# Design review: a minibinder for Cmr5

The starting design is a 74-residue helical minibinder against Cmr5, a CRISPR type III-B/RAMP module-associated protein from an unclassified Thermococcus. All structures and binding effects here are computed, not measured.

Target sequence: MSTEQERAKFAYDKVSGIKGKGFEDDYKSYVKRAPAMILTNGLIQTLAYYKSKSKGADAYEELFNQINEWLKSMGYFKEDCNENRVNNVLEWLIKCANDIEIYMATLETLSLLNWLKRFADAMIGKKGEKS

Starting binder: DDDDDDDDDEAIAILIYLLQQLENAFQHNPDDKELLKSLIKQIKEFMSKHDKENFGYADYILDQLNIKIDEDDQ

Predicted starting complex, target first:
Amino acid sequence: MSTEQERAKFAYDKVSGIKGKGFEDDYKSYVKRAPAMILTNGLIQTLAYYKSKSKGADAYEELFNQINEWLKSMGYFKEDCNENRVNNVLEWLIKCANDIEIYMATLETLSLLNWLKRFADAMIGKKGEKS
Amino acid sequence: DDDDDDDDDEAIAILIYLLQQLENAFQHNPDDKELLKSLIKQIKEFMSKHDKENFGYADYILDQLNIKIDEDDQ
Repeated sequence: MSTEQERAKFAYDKVSGIKGKGFEDDYKSYVKRAPAMILTNGLIQTLAYYKSKSKGADAYEELFNQINEWLKSMGYFKEDCNENRVNNVLEWLIKCANDIEIYMATLETLSLLNWLKRFADAMIGKKGEKS
Repeated sequence: DDDDDDDDDEAIAILIYLLQQLENAFQHNPDDKELLKSLIKQIKEFMSKHDKENFGYADYILDQLNIKIDEDDQ
């Protein structure tokens, strides 16, 4: 399975699991805006924003977790990096990643978000489509 | 109603596609510096033509990658 196909499958499965949850409309809105936020401010600032805004079990936490899980599966972070122990991708980006790793993780996240956004549009109706 | 967002989405999607082509070129043709610099130039030109939101971090990444390419020649 190609990386693009794996990326699409991951995104399809994740969005399928969002459909029908109470935060699905928020998720669609946040994932739609995420690429622009990353292109302007960077991956680290975007992930930190999601952490600061989340109140638990909401769209911010879900989007953060999806990006985290994907980047881990692609080998971008390991829980033991150098002399640091990290619990998530944001900690890895801050404590362990070098510049090239940050840039490549950023591009990979943008590619994933493109699929998440497409499936959110297809499976989580626009406000008018639900009526 | 929400259709205005489609124009911004298209520009961002094209930018992401171009960035993905650059990443692929770094992986498969790391020694072809003319190709890498050409892709970076194309992406910068695309961004300058789409004067909507600031692509500041993407532009920063491209500048840093240009520096890395030049350092390989030294």

Binder helix 1 lays I12, L15, I16 and L19 across a hydrophobic patch formed by target A36, L39, L107 and L110. The start of helix 3 hydrogen-bonds to target L39 and T40, and its later turns gather around target Y103. Every swap below is in the binder.

## 1. D9S, G56P, Y57V, L65I

D9 forms a salt bridge with target K117, G56 grazes target L39 and T40, Y57 bonds to both their backbones, and L65 rests on target Y103. The mutant is predicted to bind far less tightly than the start and is dropped.

The salt bridge and the contact at 65 disappear. P56 meets target T40, but several nearby hydrogen bonds go. Proline, which lacks an amide hydrogen, and β-branched valine may distort the start of helix 3.

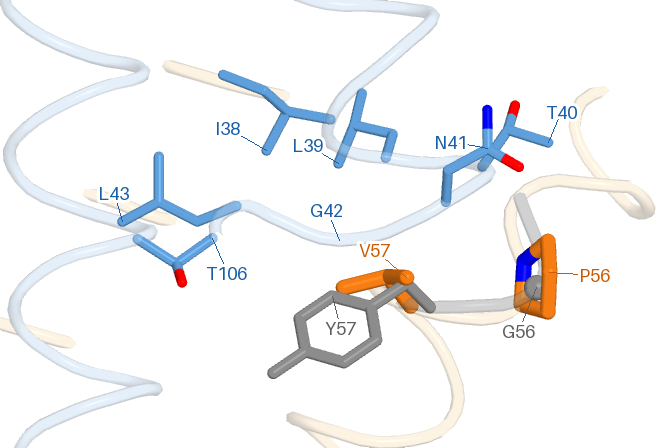
Y57V and G56P beside target L39 and T40, with old side chains gray, new ones orange and target residues blue. In every panel, a dashed line is a polar contact in that particular model; the description keeps to bonds found in a majority of the models.

## 2. D3H, Q20V, F55I, A58V

D3 has no stable contact, Q20 hydrogen-bonds to target E4, and F55 and A58 engage target L39. Predicted binding is severely impaired, and the start is retained.

No reliable pose emerges, so contacts cannot explain the loss. Three new β-branched residues could strain the helices.

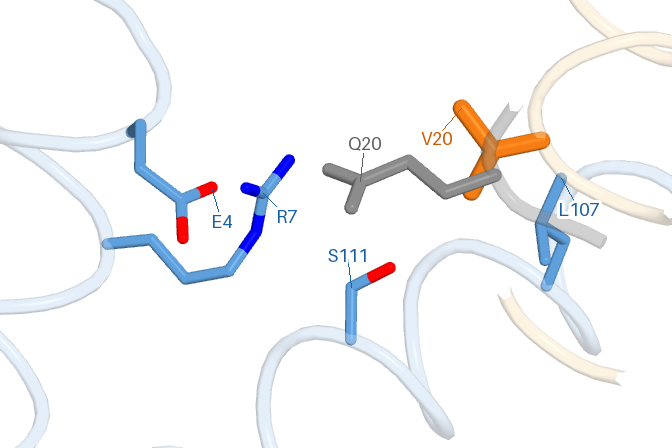
Q20V near target E4, R7 and S111.

## 3. Q20N, F55L, A58M

Q20 bonds to target E4, while F55 leans on target L39 and A58 bonds to its backbone. Modelled association is disfavored relative to the running best, which stands.

N20 bonds to target S111 instead. L55 and M58 both touch target L39, but binder Y57 loses both backbone bonds, perhaps because the bulkier methionine displaces it.

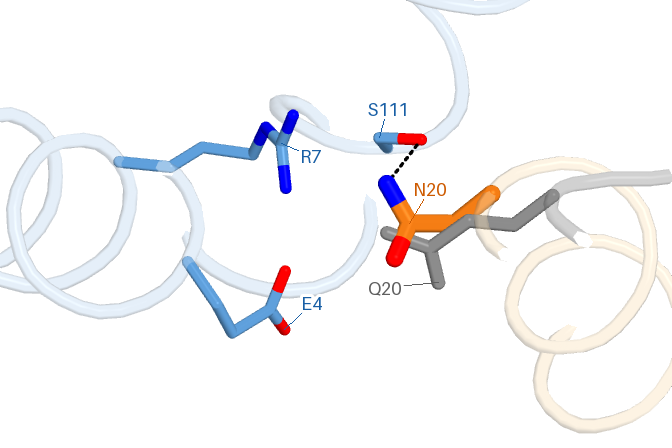
Q20N among target E4, R7 and S111.

## 4. D5Q, L19M, I61T

D5 has no regular partner, L19 sits on target L107, and I61 covers target Y103 and T106. This mutant is expected to bind much more weakly and is discarded.

Its placement is uncertain. Small, polar threonine plausibly serves the hydrophobic patch poorly, though L19M could also contribute.

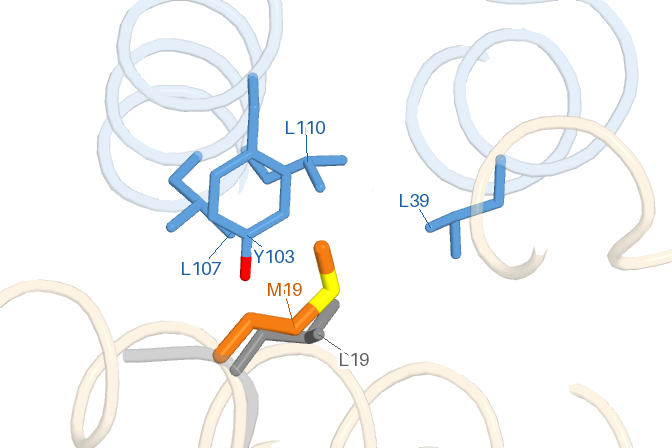
L19M facing target L39, L107 and L110.

## 5. K68Y, D72K

K68 lies against target I100, and D72 makes no lasting contact. Computed binding improves, and both swaps are carried forward.

Y68 still meets target I100, K72 stays unengaged, and binder E23 shifts its packing from target M104 to E108. An aromatic ring may cover isoleucine better, but D72K also reduces the binder's negative charge, and neither swap is tested alone.

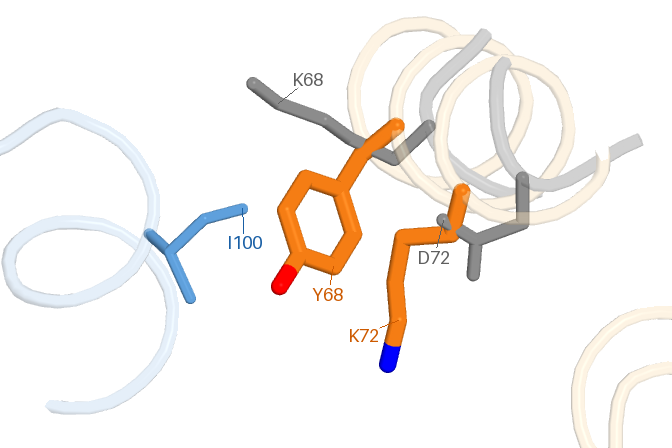
K68Y and D72K, with target I100.

## 6. D1N, L19A, E23L, H28D

D1 and H28 lack steady partners. L19 and E23 touch target L107, and E23 also bonds to target Y76 and adjoins E108. Association is predicted to be strongly disfavored, so the running best stays.

There is no dependable pose to inspect. Trimming L19 to alanine may hollow out the interface.

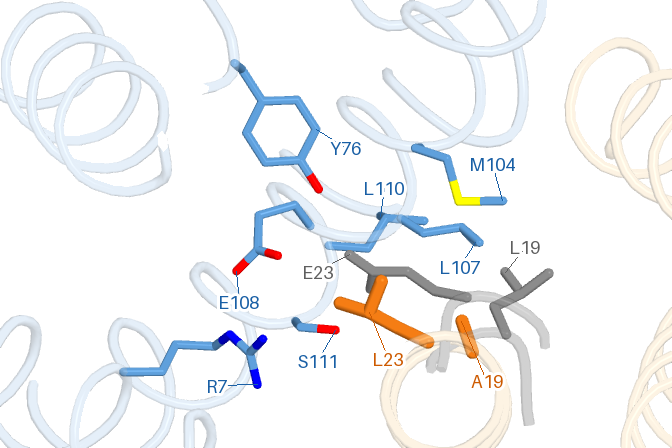
E23L and L19A near target Y76, L107 and E108.

## 7. Q20A, E23R, N54G, G56N

Q20 bonds to target E4, and E23 bonds to target Y76 beside the like-charged E108. N54 bonds to target T40, which G56 grazes. The mutant is predicted to bind more tightly and becomes the running best.

R23 makes a salt bridge with target E108 and a hydrogen bond to S111, despite the target's R7 nearby. G54 gains a backbone-to-backbone bond with target T40 as Y57 loses its own, while A20 and N56 make only slight contact. Turning repulsion into attraction is a likely, though unisolated, cause.

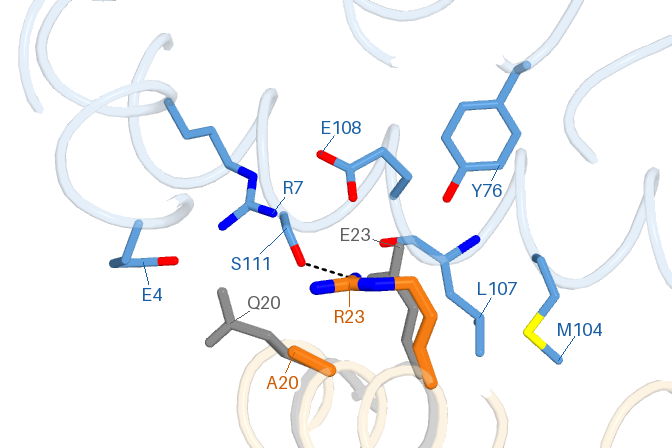
E23R and Q20A beside target R7, E108 and S111.

## 8. A13D, I16V, I61M

A13 skims target N114, I16 contacts target P35, L110 and N114, and I61 meets target Y103 and T106. Modelled binding improves, and all three swaps join the running best.

D13 forms salt bridges with target K117 and R118, while binder D9 gives up its own. V16 keeps target L110, M61 additionally reaches target L107, and Y57 regains its bond to target T40. Better charge pairing and methionine's reach may both help.

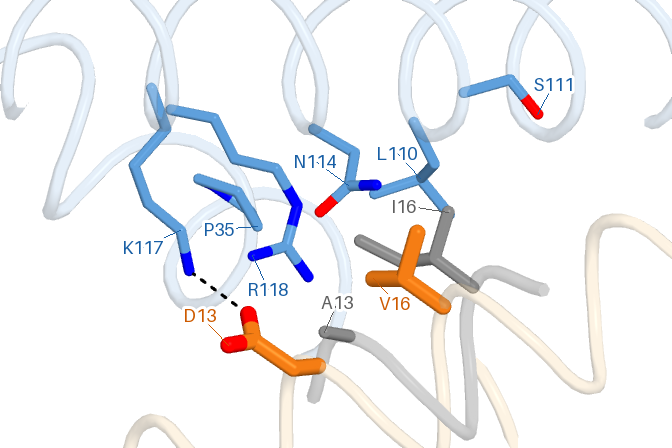
I16V and A13D near target L110, K117 and R118.

## 9. D6E, D9Y, A58R, Q64E

D6 is unengaged, D9 now only brushes target K32, A58 bonds to target L39, and Q64 rests on target Y103. Computed association is heavily disfavored, and the swaps are dropped.

Y9 settles against target K32, and R58 against target L39. Binder R23 and G54 each lose a hydrogen bond. Crowding at 58 would fit both this result and the earlier methionine.

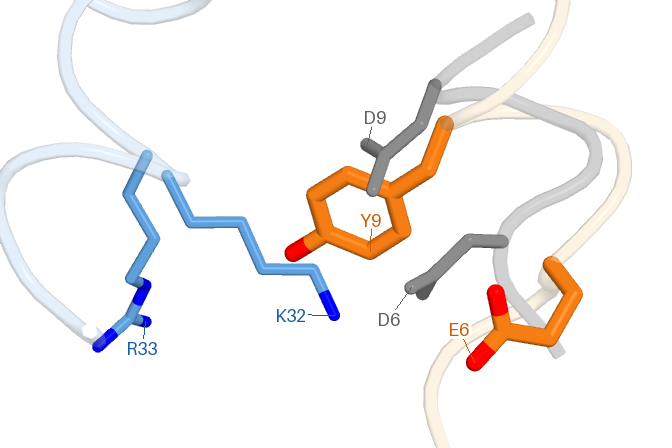
D9Y and D6E, with target K32 and R33.

## 10. R23H, N56F, M61K

R23 contacts target L107, E108 and S111, N56 skims target L39 and T40, and M61 spans target Y103, T106 and L107. The mutant is expected to bind far less tightly and is not kept.

The binder shifts. H23 bonds to target E108, but F56 and K61 find no stable partners and Y57 loses both backbone bonds. Lysine's charge probably suits the hydrophobic site poorly.

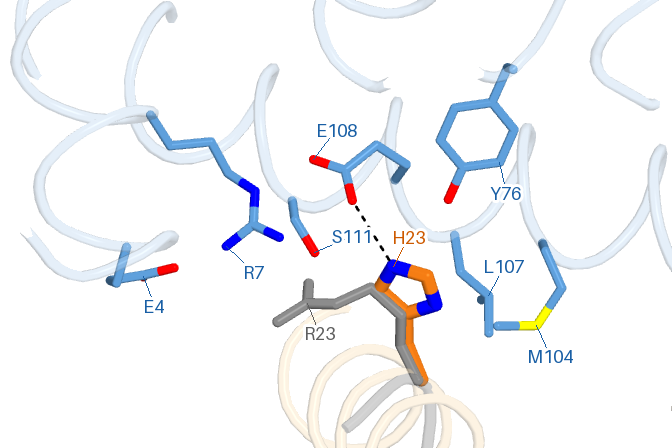
R23H near target Y76, L107 and E108.

## 11. R23H, N56Q, Y60Q, L65R

R23 bonds to target S111, N56 makes only glancing contact, and Y60 and L65 both meet target Y103. Predicted binding is greatly impaired, leaving the running best unchanged.

H23 touches target M104 and L107 without that hydrogen bond, and Q56 remains marginal. R65 still reaches target Y103, but binder Q60 and Q64 do not, suggesting a cost to uncovering that ring.

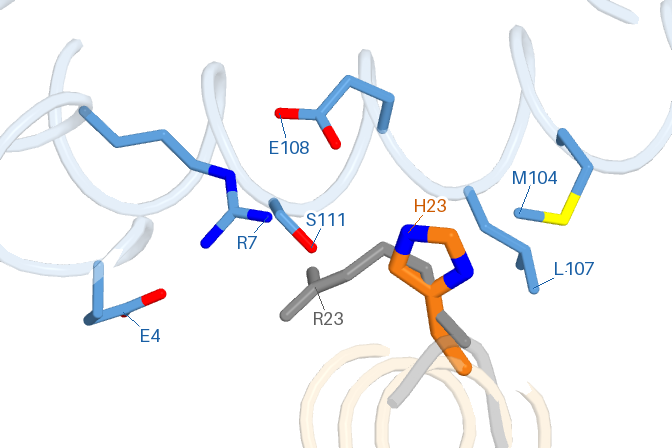
R23H beside target M104, L107 and S111.

## 12. L19W, N56W

L19 sits on target L107, and N56 brushes target L39 and T40. Modelled association is strongly disfavored, and neither swap stays.

W19 spreads over target L39, L107 and L110, and W56 bonds to the backbone of target T40. Yet binder Y57 loses both backbone bonds, so the large rings may gain their contacts by wedging helix 3 away.

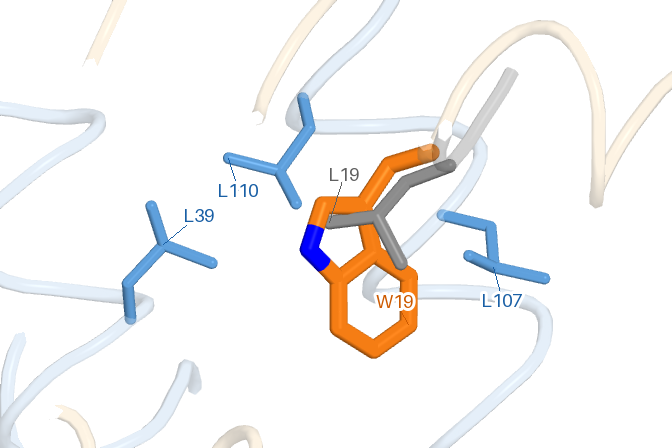
L19W with target L39, L107 and L110.

## 13. F26L, L65A

F26 rests on target M104, and L65 on target Y103. This mutant is predicted to bind much less tightly and is set aside.

L26 touches both target residues, but A65 loses contact and Y57 loses its bond to target T40. Alanine may be too short to support the packing along helix 3, though losing the F26 ring could also matter.

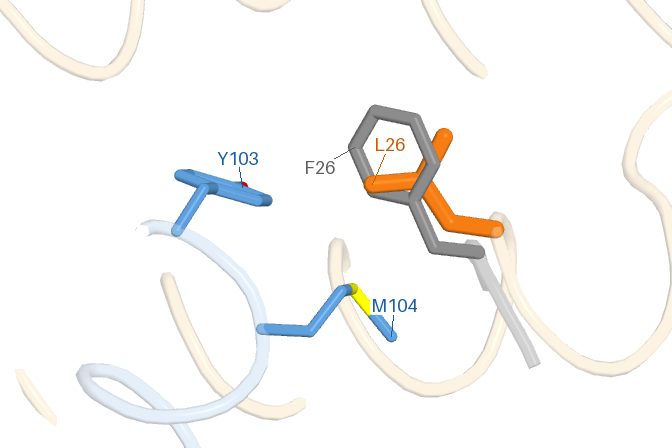
F26L beside target Y103 and M104.

## 14. I12V, S48K, Q64E

I12 contacts target A36 and L39, S48 in helix 2 has no steady partner, and Q64 meets target Y103. Computed binding is roughly preserved, and the running best stands.

V12 keeps only target A36, and K48 stays unengaged. E64 retains target Y103 but lies near the target's acidic D99, while binder Y60 gains a hydrogen bond to that tyrosine. Small gains and losses may cancel.

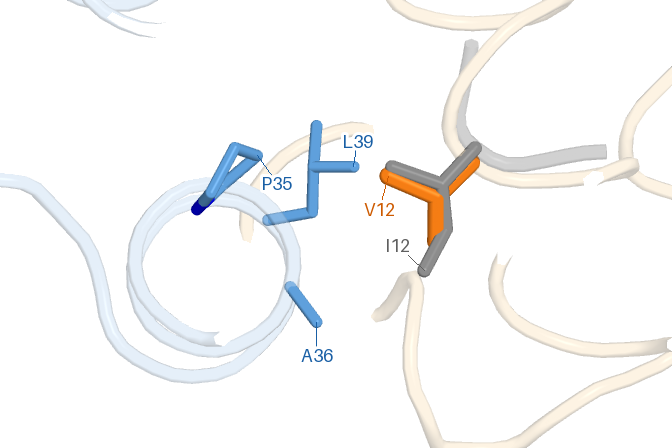
I12V near target P35, A36 and L39.

## 15. V16A, E53D, M61Q

V16 touches target L110, E53 grazes target T40, and M61 covers target Y103, T106 and L107. Association is predicted to be sharply disfavored, and the mutant is dropped.

No trustworthy pose results. Shrinking one hydrophobic side chain and making another polar may weaken both helices' grip.

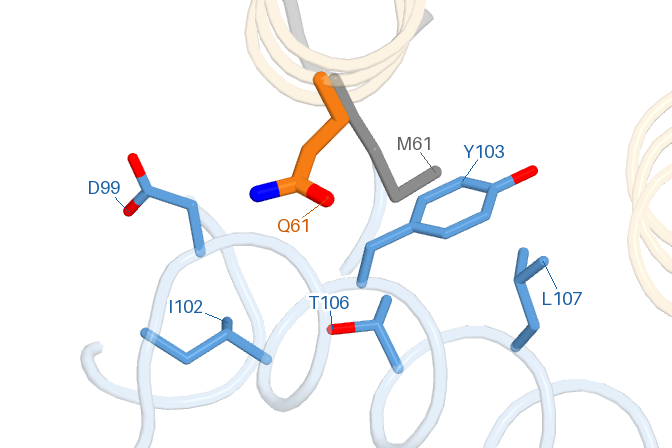
M61Q among target Y103, T106 and L107.

## 16. D4E, Q64E

D4 has no lasting contact, and Q64 lies on target Y103. The mutant is expected to bind about as tightly as the running best, which is retained.

Binder E4 stays free, and E64 again touches target Y103 near D99. This tolerance suggests that other swaps drive the loss in mutant 9.

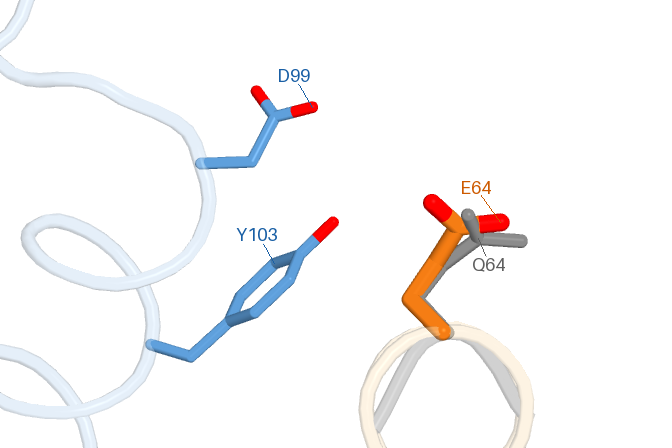
Q64E with target D99 and Y103.

## What the predictions favor

The overall best is mutant 8, which carries A13D, I16V, Q20A, E23R, N54G, G56N, I61M, K68Y and D72K. Its interface is modelled with confidence, and its predicted binding is far better than the start's.

Final binder: DDDDDDDDDEAIDILVYLLAQLRNAFQHNPDDKELLKSLIKQIKEFMSKHDKEGFNYADYMLDQLNIYIDEKDQ

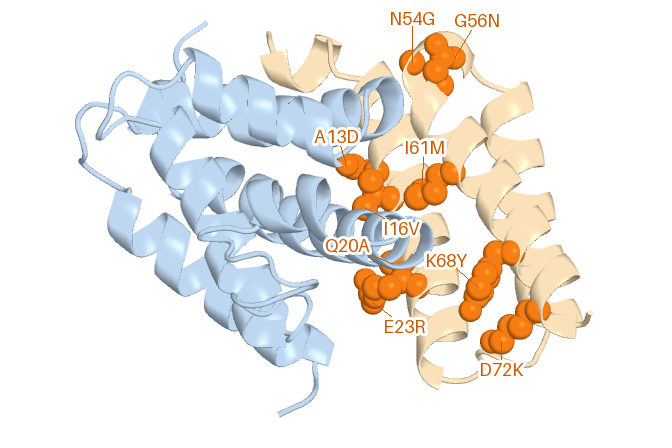
The final complex, with the target pale blue, the binder pale orange and side chains that differ from the start as orange spheres.

On helix 1, the predictions favor medium-sized aliphatic side chains at 12, 15, 16 and 19, over target A36, L39, L107 and L110. Complementary charges flank them: an acid at 13 for target K117 and R118, and arginine at 23 near target E108 and S111. Further along, F26 covers target M104.

On helix 3, they favor a close backbone fit to target L39 and T40, with small residues at 54 and 58 and tyrosine at 57. Target Y103 is best served by hydrophobic packing from binder Y60, M61 and L65, and target I100 by Y68. Position 64 accepts glutamine or glutamate.

The predictions discourage proline or aromatic rings at 56, bulk at 58, polar or charged residues at 61, and replacing either L19 or L65. Because every mutant combines swaps, these preferences for individual positions remain inferences.